The target is a YlxP-like protein from Euzebya.

Target sequence: MLAVLVEIDLHIPAARSLKDKRGVIRRLQSRLRDDLRVSVAEIGHQDLWQRCTLGVAIACGNETVGRGVVQDVERIIARAVEVELLDIHVDVVATEEHGFSGSFDPVGDPS

Starting nanobody (VHH) binder, numbered sequentially along the chain: QVQLVESGGGLVQAGGSLRLSCAASGYTSSLYSMGWFRQAPGKEREGVAAMSLFTGNTLYADSVKGRFTISRDKGKNTVYLQMDSLKPEDTATYYCAAGKGFSLRGGSYQWGQGTQVTVSS

A model of the two together, with the target as the first chain:
């Protein structure tokens, strides 16, 4: 199993309050969830009117499917005229033998 | 950071073709996309085409759809802009752009020095 993790850093140039920002971001999150059936959350810059970091999580069986979903994320963001994409970062995490053999985070320290 | 080297600009008659190329070097592991913007005298820089280096996805300005094609060398940070059916309105300085975003509306891009494209009627 693969988990594809996408961090999307956004600028909302027309936002003049946190309420303006929340309206823009809520609509964008709904498009991502509803069109792509992915998990979406605001993970950064919650206190800034014109900034937002969205986290997107995608469960898929192979890299080709994962890249296809990331393609759709890219298109949704690019067409959202109320936001400007500042940064996008993608991590791909594979699980051992297509299942959970242990904790999501290893109990041991990384190297 | 990233160094961008454009080439392929020039003078061409309307209806003609040009192919621009841009090679990125330096700290290229942080790049998410590459693309092309253009600026005519007295006008603002506008997005022409962009490509996601992660997915291969492309964006085009409506004014160039069907005439321009962005492509890249497999496994390299070199992108091309094939410009067909050129019009005098395409006359501009064309800038290679590279960055962590994926957009035609600016964003956090690094820019090349630009290459001139002039289309005569």
């Amino acid at each position: 199993m693969l988990a594809v993790l996408v961090e999307i850093d956004l600028h909302i140039p027309a936002a003049r309050s946190l309420k303006d920002k929340r309206g823009v971001i809520r609509r964008l999150q709904s498009r991502l969830r509803d069109d792509l059936r992915v998990s979406v959350a605001e993970i950064g810059h919650q206190d800034l009117w014109q900034r937002c970091t969205l986290g997107v999580a995608i469960a898929c069986g192979n890299e080709t499917v994962g890249r296809g979903v990331v393609q759709d994320v890219e298109r949704i963001i690019a067409r959202a005229v109320e936001v400007e994409l500042l940064d996008i970062h993608v991590d791909v995490v594979a699980t051992e033998e297509h299942g959970f053999s242990g904790s999501f985070d290893p109990v041991g320290d990384p190297s | 950071q990233v160094q961008l080297v454009e080439s392929g600009g020039g003078l061409v008659q309307a209806g003609g073709s040009l192919r621009l190329s841009c090679a990125a070097s330096g700290y290229t592991s942080s790049l998410y996309s590459m693309g092309w913007f253009r600026q005519a005298p007295g006008k603002e820089r506008e997005g022409v085409a962009a490509m996601s280096l992660f997915t291969g996805n492309t964006l085009y300005a409506d004014s160039v759809k069907g005439r321009f094609t962005i492509s890249r060398d497999k496994g390299k940070n070199t992108v091309y802009l094939q410009m067909d059916s050129l019009k005098p309105e395409d006359t501009a300085t064309y800038y290679c752009a590279a960055g962590k975003g994926f957009s035609l509306r600016g964003g956090s891009y690094q820019w090349g020095q630009g290459t001139q494209v002039t289309v005569s009627s």

All structures and binding outcomes described here are computed rather than measured.

## Variant 1

The binding prediction for F to W at position 54, N to Q at 57 and S to T at 103 is a large loss. In the starting design, the first incumbent, the binder's CDR2 residue F54 rests against target R67, V70 and V90, while its N57 hydrogen-bonds to target Q71 and E74. Binder S103, in CDR3, has no stable contact. The variant has no reliable pose to explain the loss, and the incumbent stays.

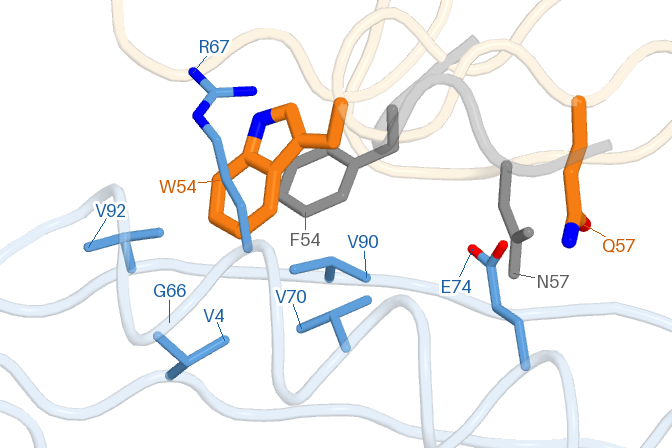
F to W at 54 and N to Q at 57 near target R67, V70 and E74, with old side chains gray, new ones orange and target residues blue. Throughout, dashed lines are the polar contacts of just the one model drawn; only those that persist from model to model count as bonds in the text.

## Variant 2

Once F to L at position 54, R to K at 105 and G to N at 106 are in the sequence, predicted affinity is much lower. Leucine removes the aromatic ring at 54, and lysine replaces a CDR3 arginine that hydrogen-bonds to the backbone of target V83. Binder G106 only grazes target E84. Without a dependable pose, the cause remains open.

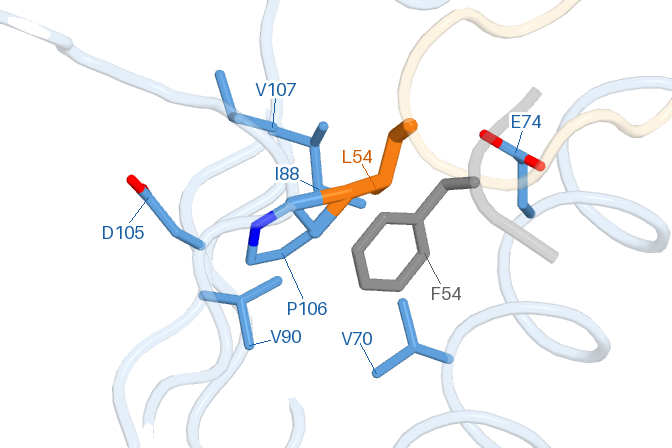
F to L at 54 beside target V70, E74, I88 and V90.

## Variant 3

The variant with Y to W at position 32, F to E at 54 and T to L at 55 is predicted to bind worse, in a different pose. The binder's Y32, in CDR1, and T55 both hydrogen-bond to target E74 in the incumbent, and neither replacement does. Instead W32 lies against target R67 and V70, E54 against Q71, and L55 against Q71, E74 and R75. Losing partners for the E74 carboxylate, along with nonpolar contact at V90, plausibly contributes.

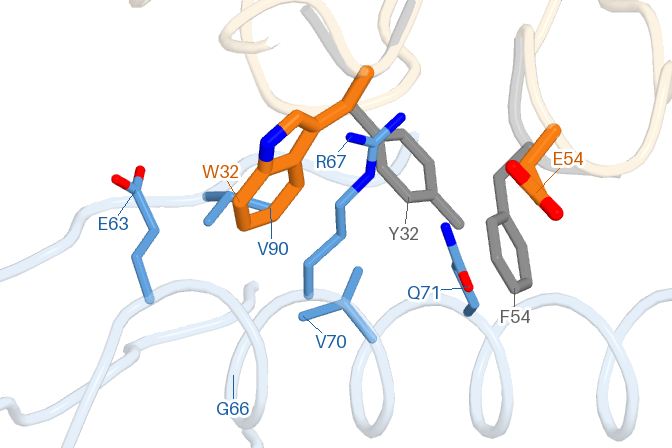
Y to W at 32 and F to E at 54 near target R67, V70 and Q71, with the old binder superposed on the new pose.

## Variant 4

Taken together, S to R at position 52, T to I at 55 and F to W at 102 appear to strongly disfavor predicted binding. The binder's S52 and T55 hydrogen-bond to target E74, and its F102 leans on the same residue. No convincing pose emerges. Arginine complements a glutamate in charge, but may be too long for a site that suits serine.

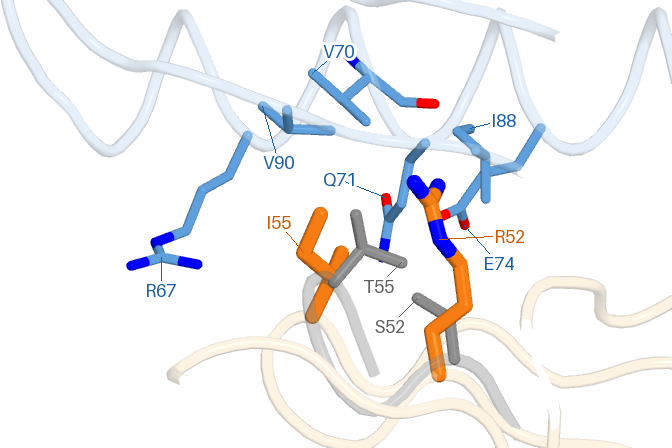
T to I at 55 and S to R at 52 near target Q71 and E74, superposed on the incumbent's pose.

## Variant 5

Carrying F to W at position 54, N to G at 57 and L to I at 59, the binder far underperforms the incumbent in predicted binding. Glycine removes the amide that reaches target Q71 and E74, and isoleucine reshapes the side chain touching target A78. The placement is too uncertain to separate these effects from that of W54.

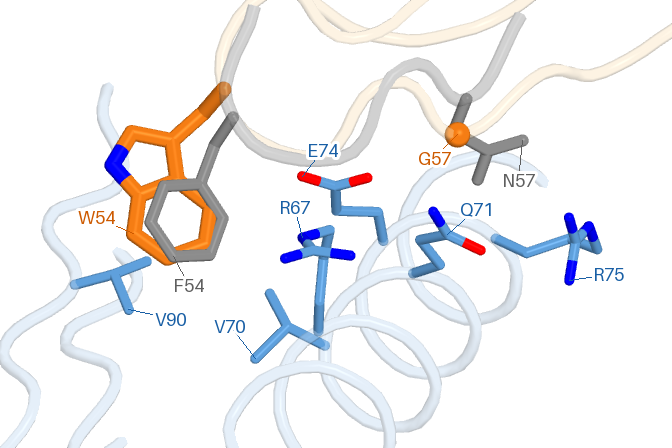
F to W at 54 and N to G at 57 near target R67, Q71 and E74.

## Variant 6

In models of the complex, the variant with S to N at position 52, F to Y at 102 and R to K at 105 binds far less favorably than the incumbent. The edits look conservative, yet they alter the groups meeting target E74 and the V83 backbone. No trustworthy pose shows which matters.

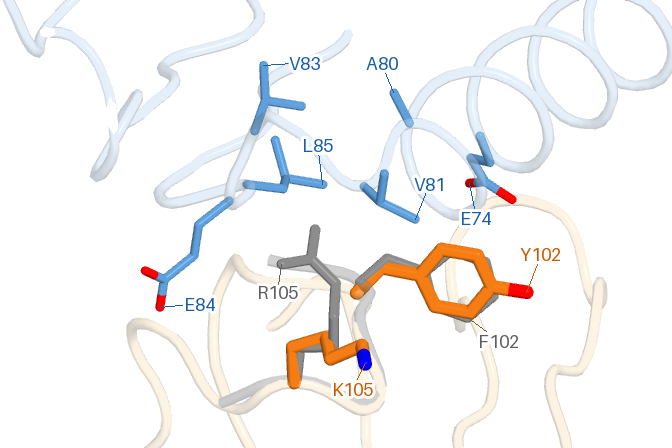
F to Y at 102 and R to K at 105 near target E74, V83 and L85, superposed on the incumbent's pose.

## Variant 7

The computed result for Y to W at position 32, G to K at 56 and G to R at 107 is a large loss. Binder Y32 offers a hydroxyl to target E74 and a ring to I88 and V90, and tryptophan lacks the hydroxyl. Binder G56 has no lasting contact, while G107 bonds through its backbone to target E84. Replacing glycines may also strain the loops, though no firm pose confirms this.

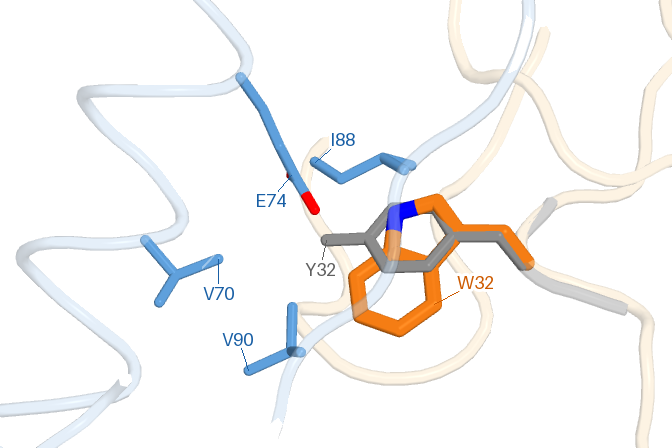
Y to W at 32 among target V70, E74, I88 and V90, superposed on the incumbent's pose.

## Variant 8

With S to R at position 52, F to D at 54 and T to E at 58, affinity is expected to be much lower. Binder T58 has no regular target partner. Aspartate at 54 could in principle pair with target R67, but it puts charge where a ring covers V70 and V90, a probable cost. The pose is unresolved.

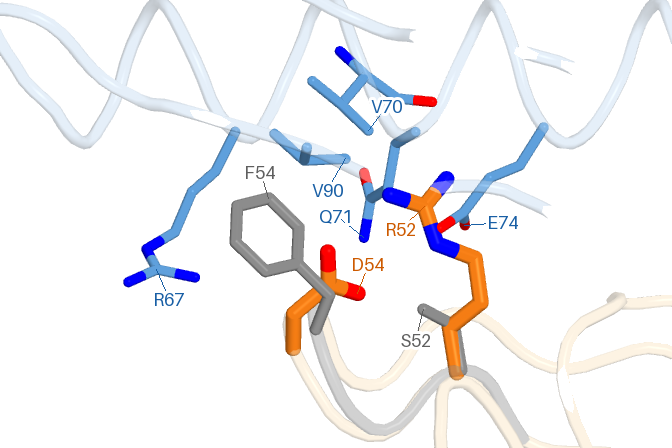
F to D at 54 and S to R at 52 near target R67, V70 and E74, superposed on the incumbent's pose.

## Variant 9

The variant with F to Y at position 54, N to D at 57 and F to M at 102 is predicted to bind far worse. Both ring contacts are altered, and an acid replaces the amide that hydrogen-bonds to target E74. Repulsion between carboxylates is a reasonable inference, but there is no reliable pose to support it.

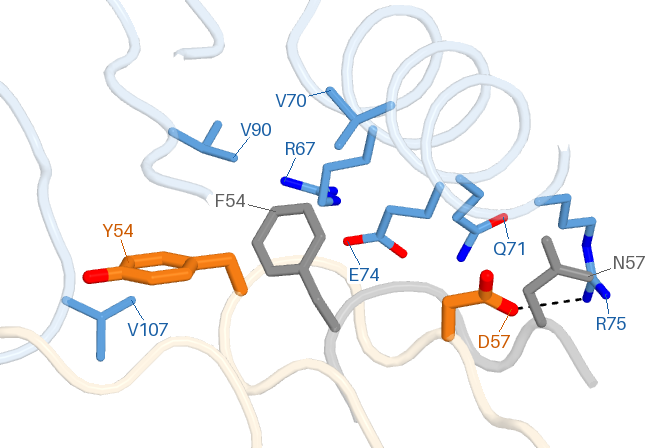
F to Y at 54 and N to D at 57 near target V70, Q71 and E74.

## Variant 10

In combination, S to D at position 52, K to G at 100 and F to M at 102 appear to weaken modelled binding greatly. D52 would likewise bring an acid toward target E74. Binder K100, in CDR3, lies against target D87 and pairs backbones with I88, an arrangement that flexible glycine might loosen. The variant cannot be placed with confidence.

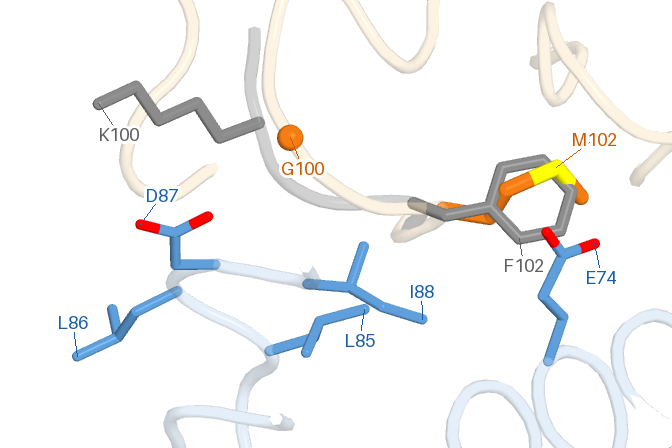
F to M at 102 and K to G at 100 near target L85, D87 and I88, superposed on the incumbent's pose.

## Variant 11

A binder carrying Y to P at position 32, T to K at 55 and G to V at 56 falls far below the incumbent in predicted binding. It gives up the hydroxyls at 32 and 55 that engage target E74, and proline and valine restrict the backbone. Either could matter, but no credible pose is found, and the starting design remains the incumbent.

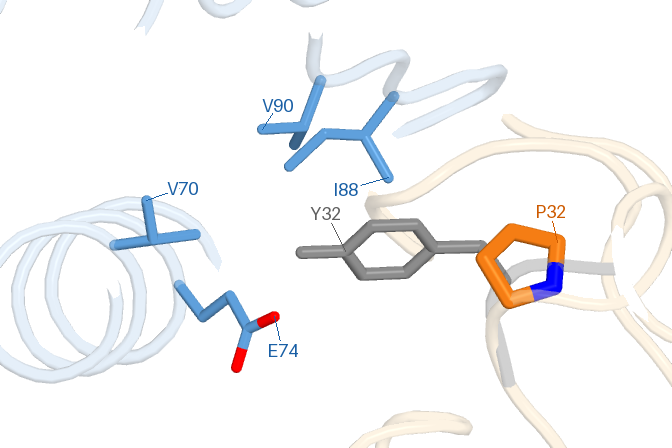
Y to P at 32 beside target V70, E74, I88 and V90, superposed on the incumbent's pose.

## Variant 12

In models of the complex, the variant with F to W at position 54, T to S at 55 and K to E at 100 binds more favorably, and becomes the incumbent. Binder W54 still covers target R67, V70 and V90, while its backbone hydrogen bond moves from R67 to Q71. S55 keeps the bond to target E74 with less bulk.

The pose shifts along the target's strand. Binder E100 touches H89 and pairs backbones with V90, despite the nearby like charge of target D91. Binder F102 leaves E74 for the nonpolar L85 and I88, pairing backbones with the latter. The binder's Y32 also reaches V70 and its S29 backbone bonds to R67, although its N57 no longer rests on Q71. Fuller strand pairing may explain the gain. No edit is isolated, and W54 also appears in variants 1 and 5, so its value may depend on its companions.

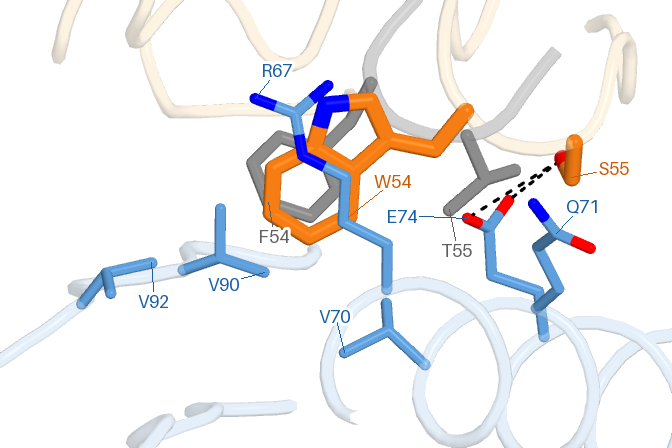
F to W at 54 and T to S at 55 near target R67, V70, Q71, E74 and V90.

## Variant 13

The binding prediction for S to R at position 52, W to F at 54 and S to L at 55 is a large loss against the new incumbent. No dependable pose remains. Since the starting design accommodates F54, replacing the small hydroxyl side chains that bond to target E74 is the likelier cause.

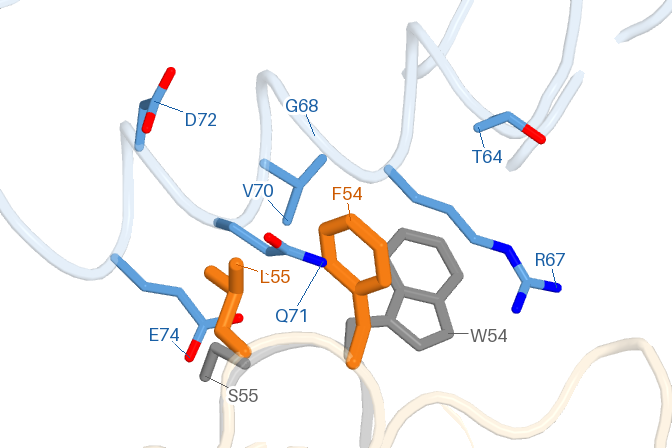
W to F at 54 and S to L at 55 near target R67, Q71 and E74, superposed on the incumbent's pose.

## Variant 14

Once Y to H at position 32, G to M at 101 and F to P at 102 are introduced, predicted affinity is much lower. Histidine has less reach toward target E74, and methionine adds bulk where glycine skims target D87 to H89. Proline lacks an amide hydrogen and could disrupt backbone pairing with target I88. These remain inferences, as the pose is uncertain.

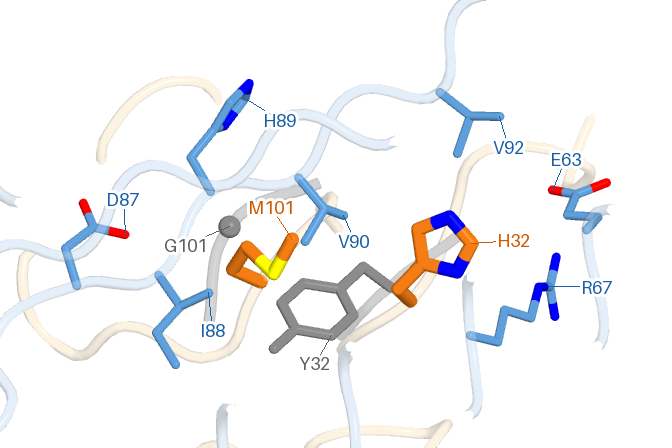
Y to H at 32 and G to M at 101 near target I88, H89 and V90, superposed on the incumbent's pose.

## Variant 15

The variant with Y to E at position 32, S to K at 52 and G to Y at 101 is predicted to bind far worse. Charged side chains replace hydroxyl partners of target E74, and the ring covering target V70, I88 and V90 is gone. Tyrosine at 101 may also crowd the strand, though no settled pose shows this.

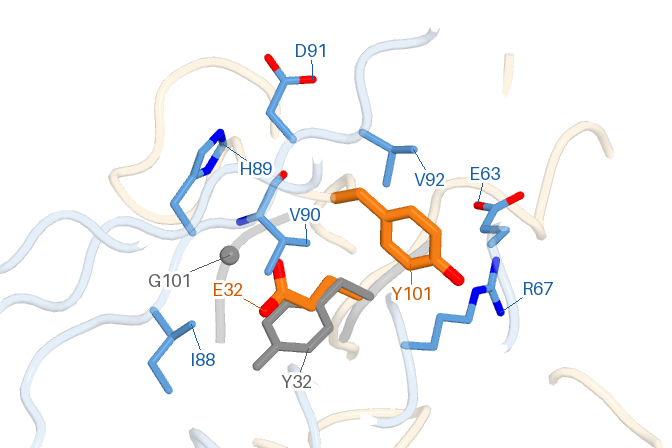
Y to E at 32 and G to Y at 101 near target I88, H89 and V90, superposed on the incumbent's pose.

## Variant 16

Taken together, S to T at position 29, N to Q at 57 and S to T at 103 appear to favor predicted binding, and this variant becomes the incumbent. Binder T29 retains the backbone bond to target R67. T103, like the serine before it, bonds to the backbone of target L86 and rests on D87. Q57 loses the bond to target E74 and only brushes it and A78, while binder S55 now sits against E74.

These contacts do not clearly explain the gain. The edits at 57 and 103 also occur in variant 1, which suggests that the surrounding sequence matters.

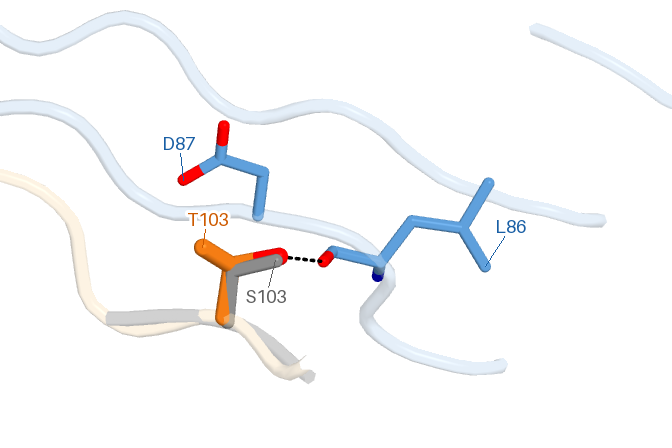
S to T at 103 beside target L86 and D87.

## Variant 17

Carrying S to D at position 30, L to G at 59 and F to M at 102, the binder far underperforms the incumbent in predicted binding. Binder S30 only skirts target E63 and R67, and L59 no longer has a stable contact. Losing the ring against target L85 and I88 is therefore a plausible cause, but without a reliable pose the other edits cannot be excluded.

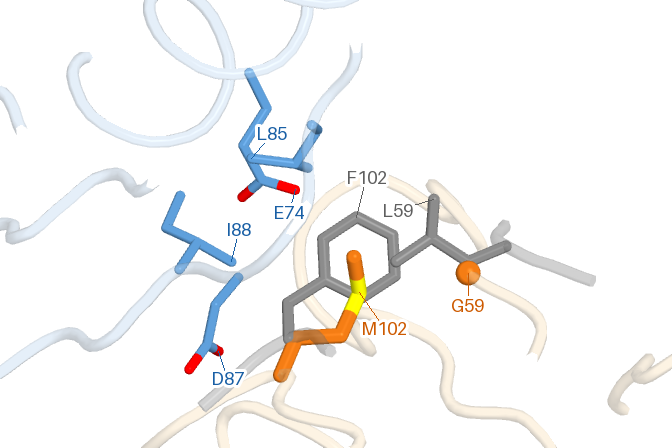
F to M at 102 and L to G at 59 with target E74, L85 and I88.

## The design and its target

Variant 16 is the best design overall, with a confidently modelled interface and far better predicted binding than the start. It carries the edits of variants 12 and 16: T29, W54, S55, Q57, E100 and T103.

Final sequence: QVQLVESGGGLVQAGGSLRLSCAASGYTTSLYSMGWFRQAPGKEREGVAAMSLWSGQTLYADSVKGRFTISRDKGKNTVYLQMDSLKPEDTATYYCAAGEGFTLRGGSYQWGQGTQVTVSS

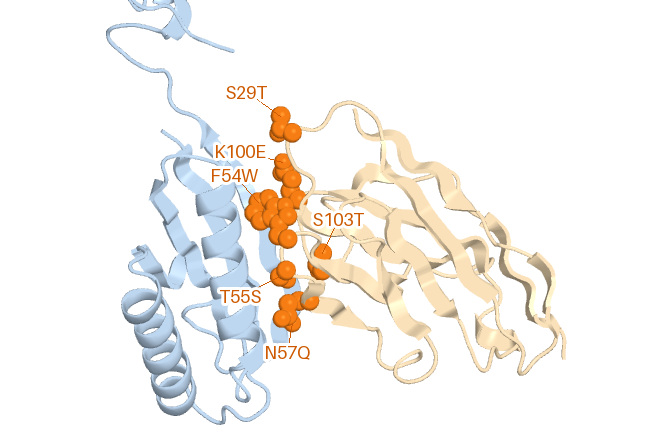
The whole final complex, with the target pale blue, the binder pale orange and side chains that differ from the start as orange spheres.

The predictions favor a binder that spans the target's helix and neighboring strand. On the helix, target E74 takes hydrogen bonds from the hydroxyls of binder Y32, S52 and S55. The nonpolar surface around target V70, L85, I88 and V90 suits aromatic side chains, supplied by binder Y32, W54 and F102. Along the strand, binder E100 and F102 pair backbones with target V90 and I88, and T103 bonds to the backbone of L86. Binder R105 forms salt bridges with target D9 and D87. Like charges are tolerated between binder E100 and target D91, and between binder R105 and target R51.

The predictions disfavor replacing binder Y32, S52 or F102, placing a larger side chain at 55, removing the aromatic ring at 54, or adding bulk at G101. Every such variant ranks lower, although each carries other edits too, so the evidence is stronger for the combinations than for any single position.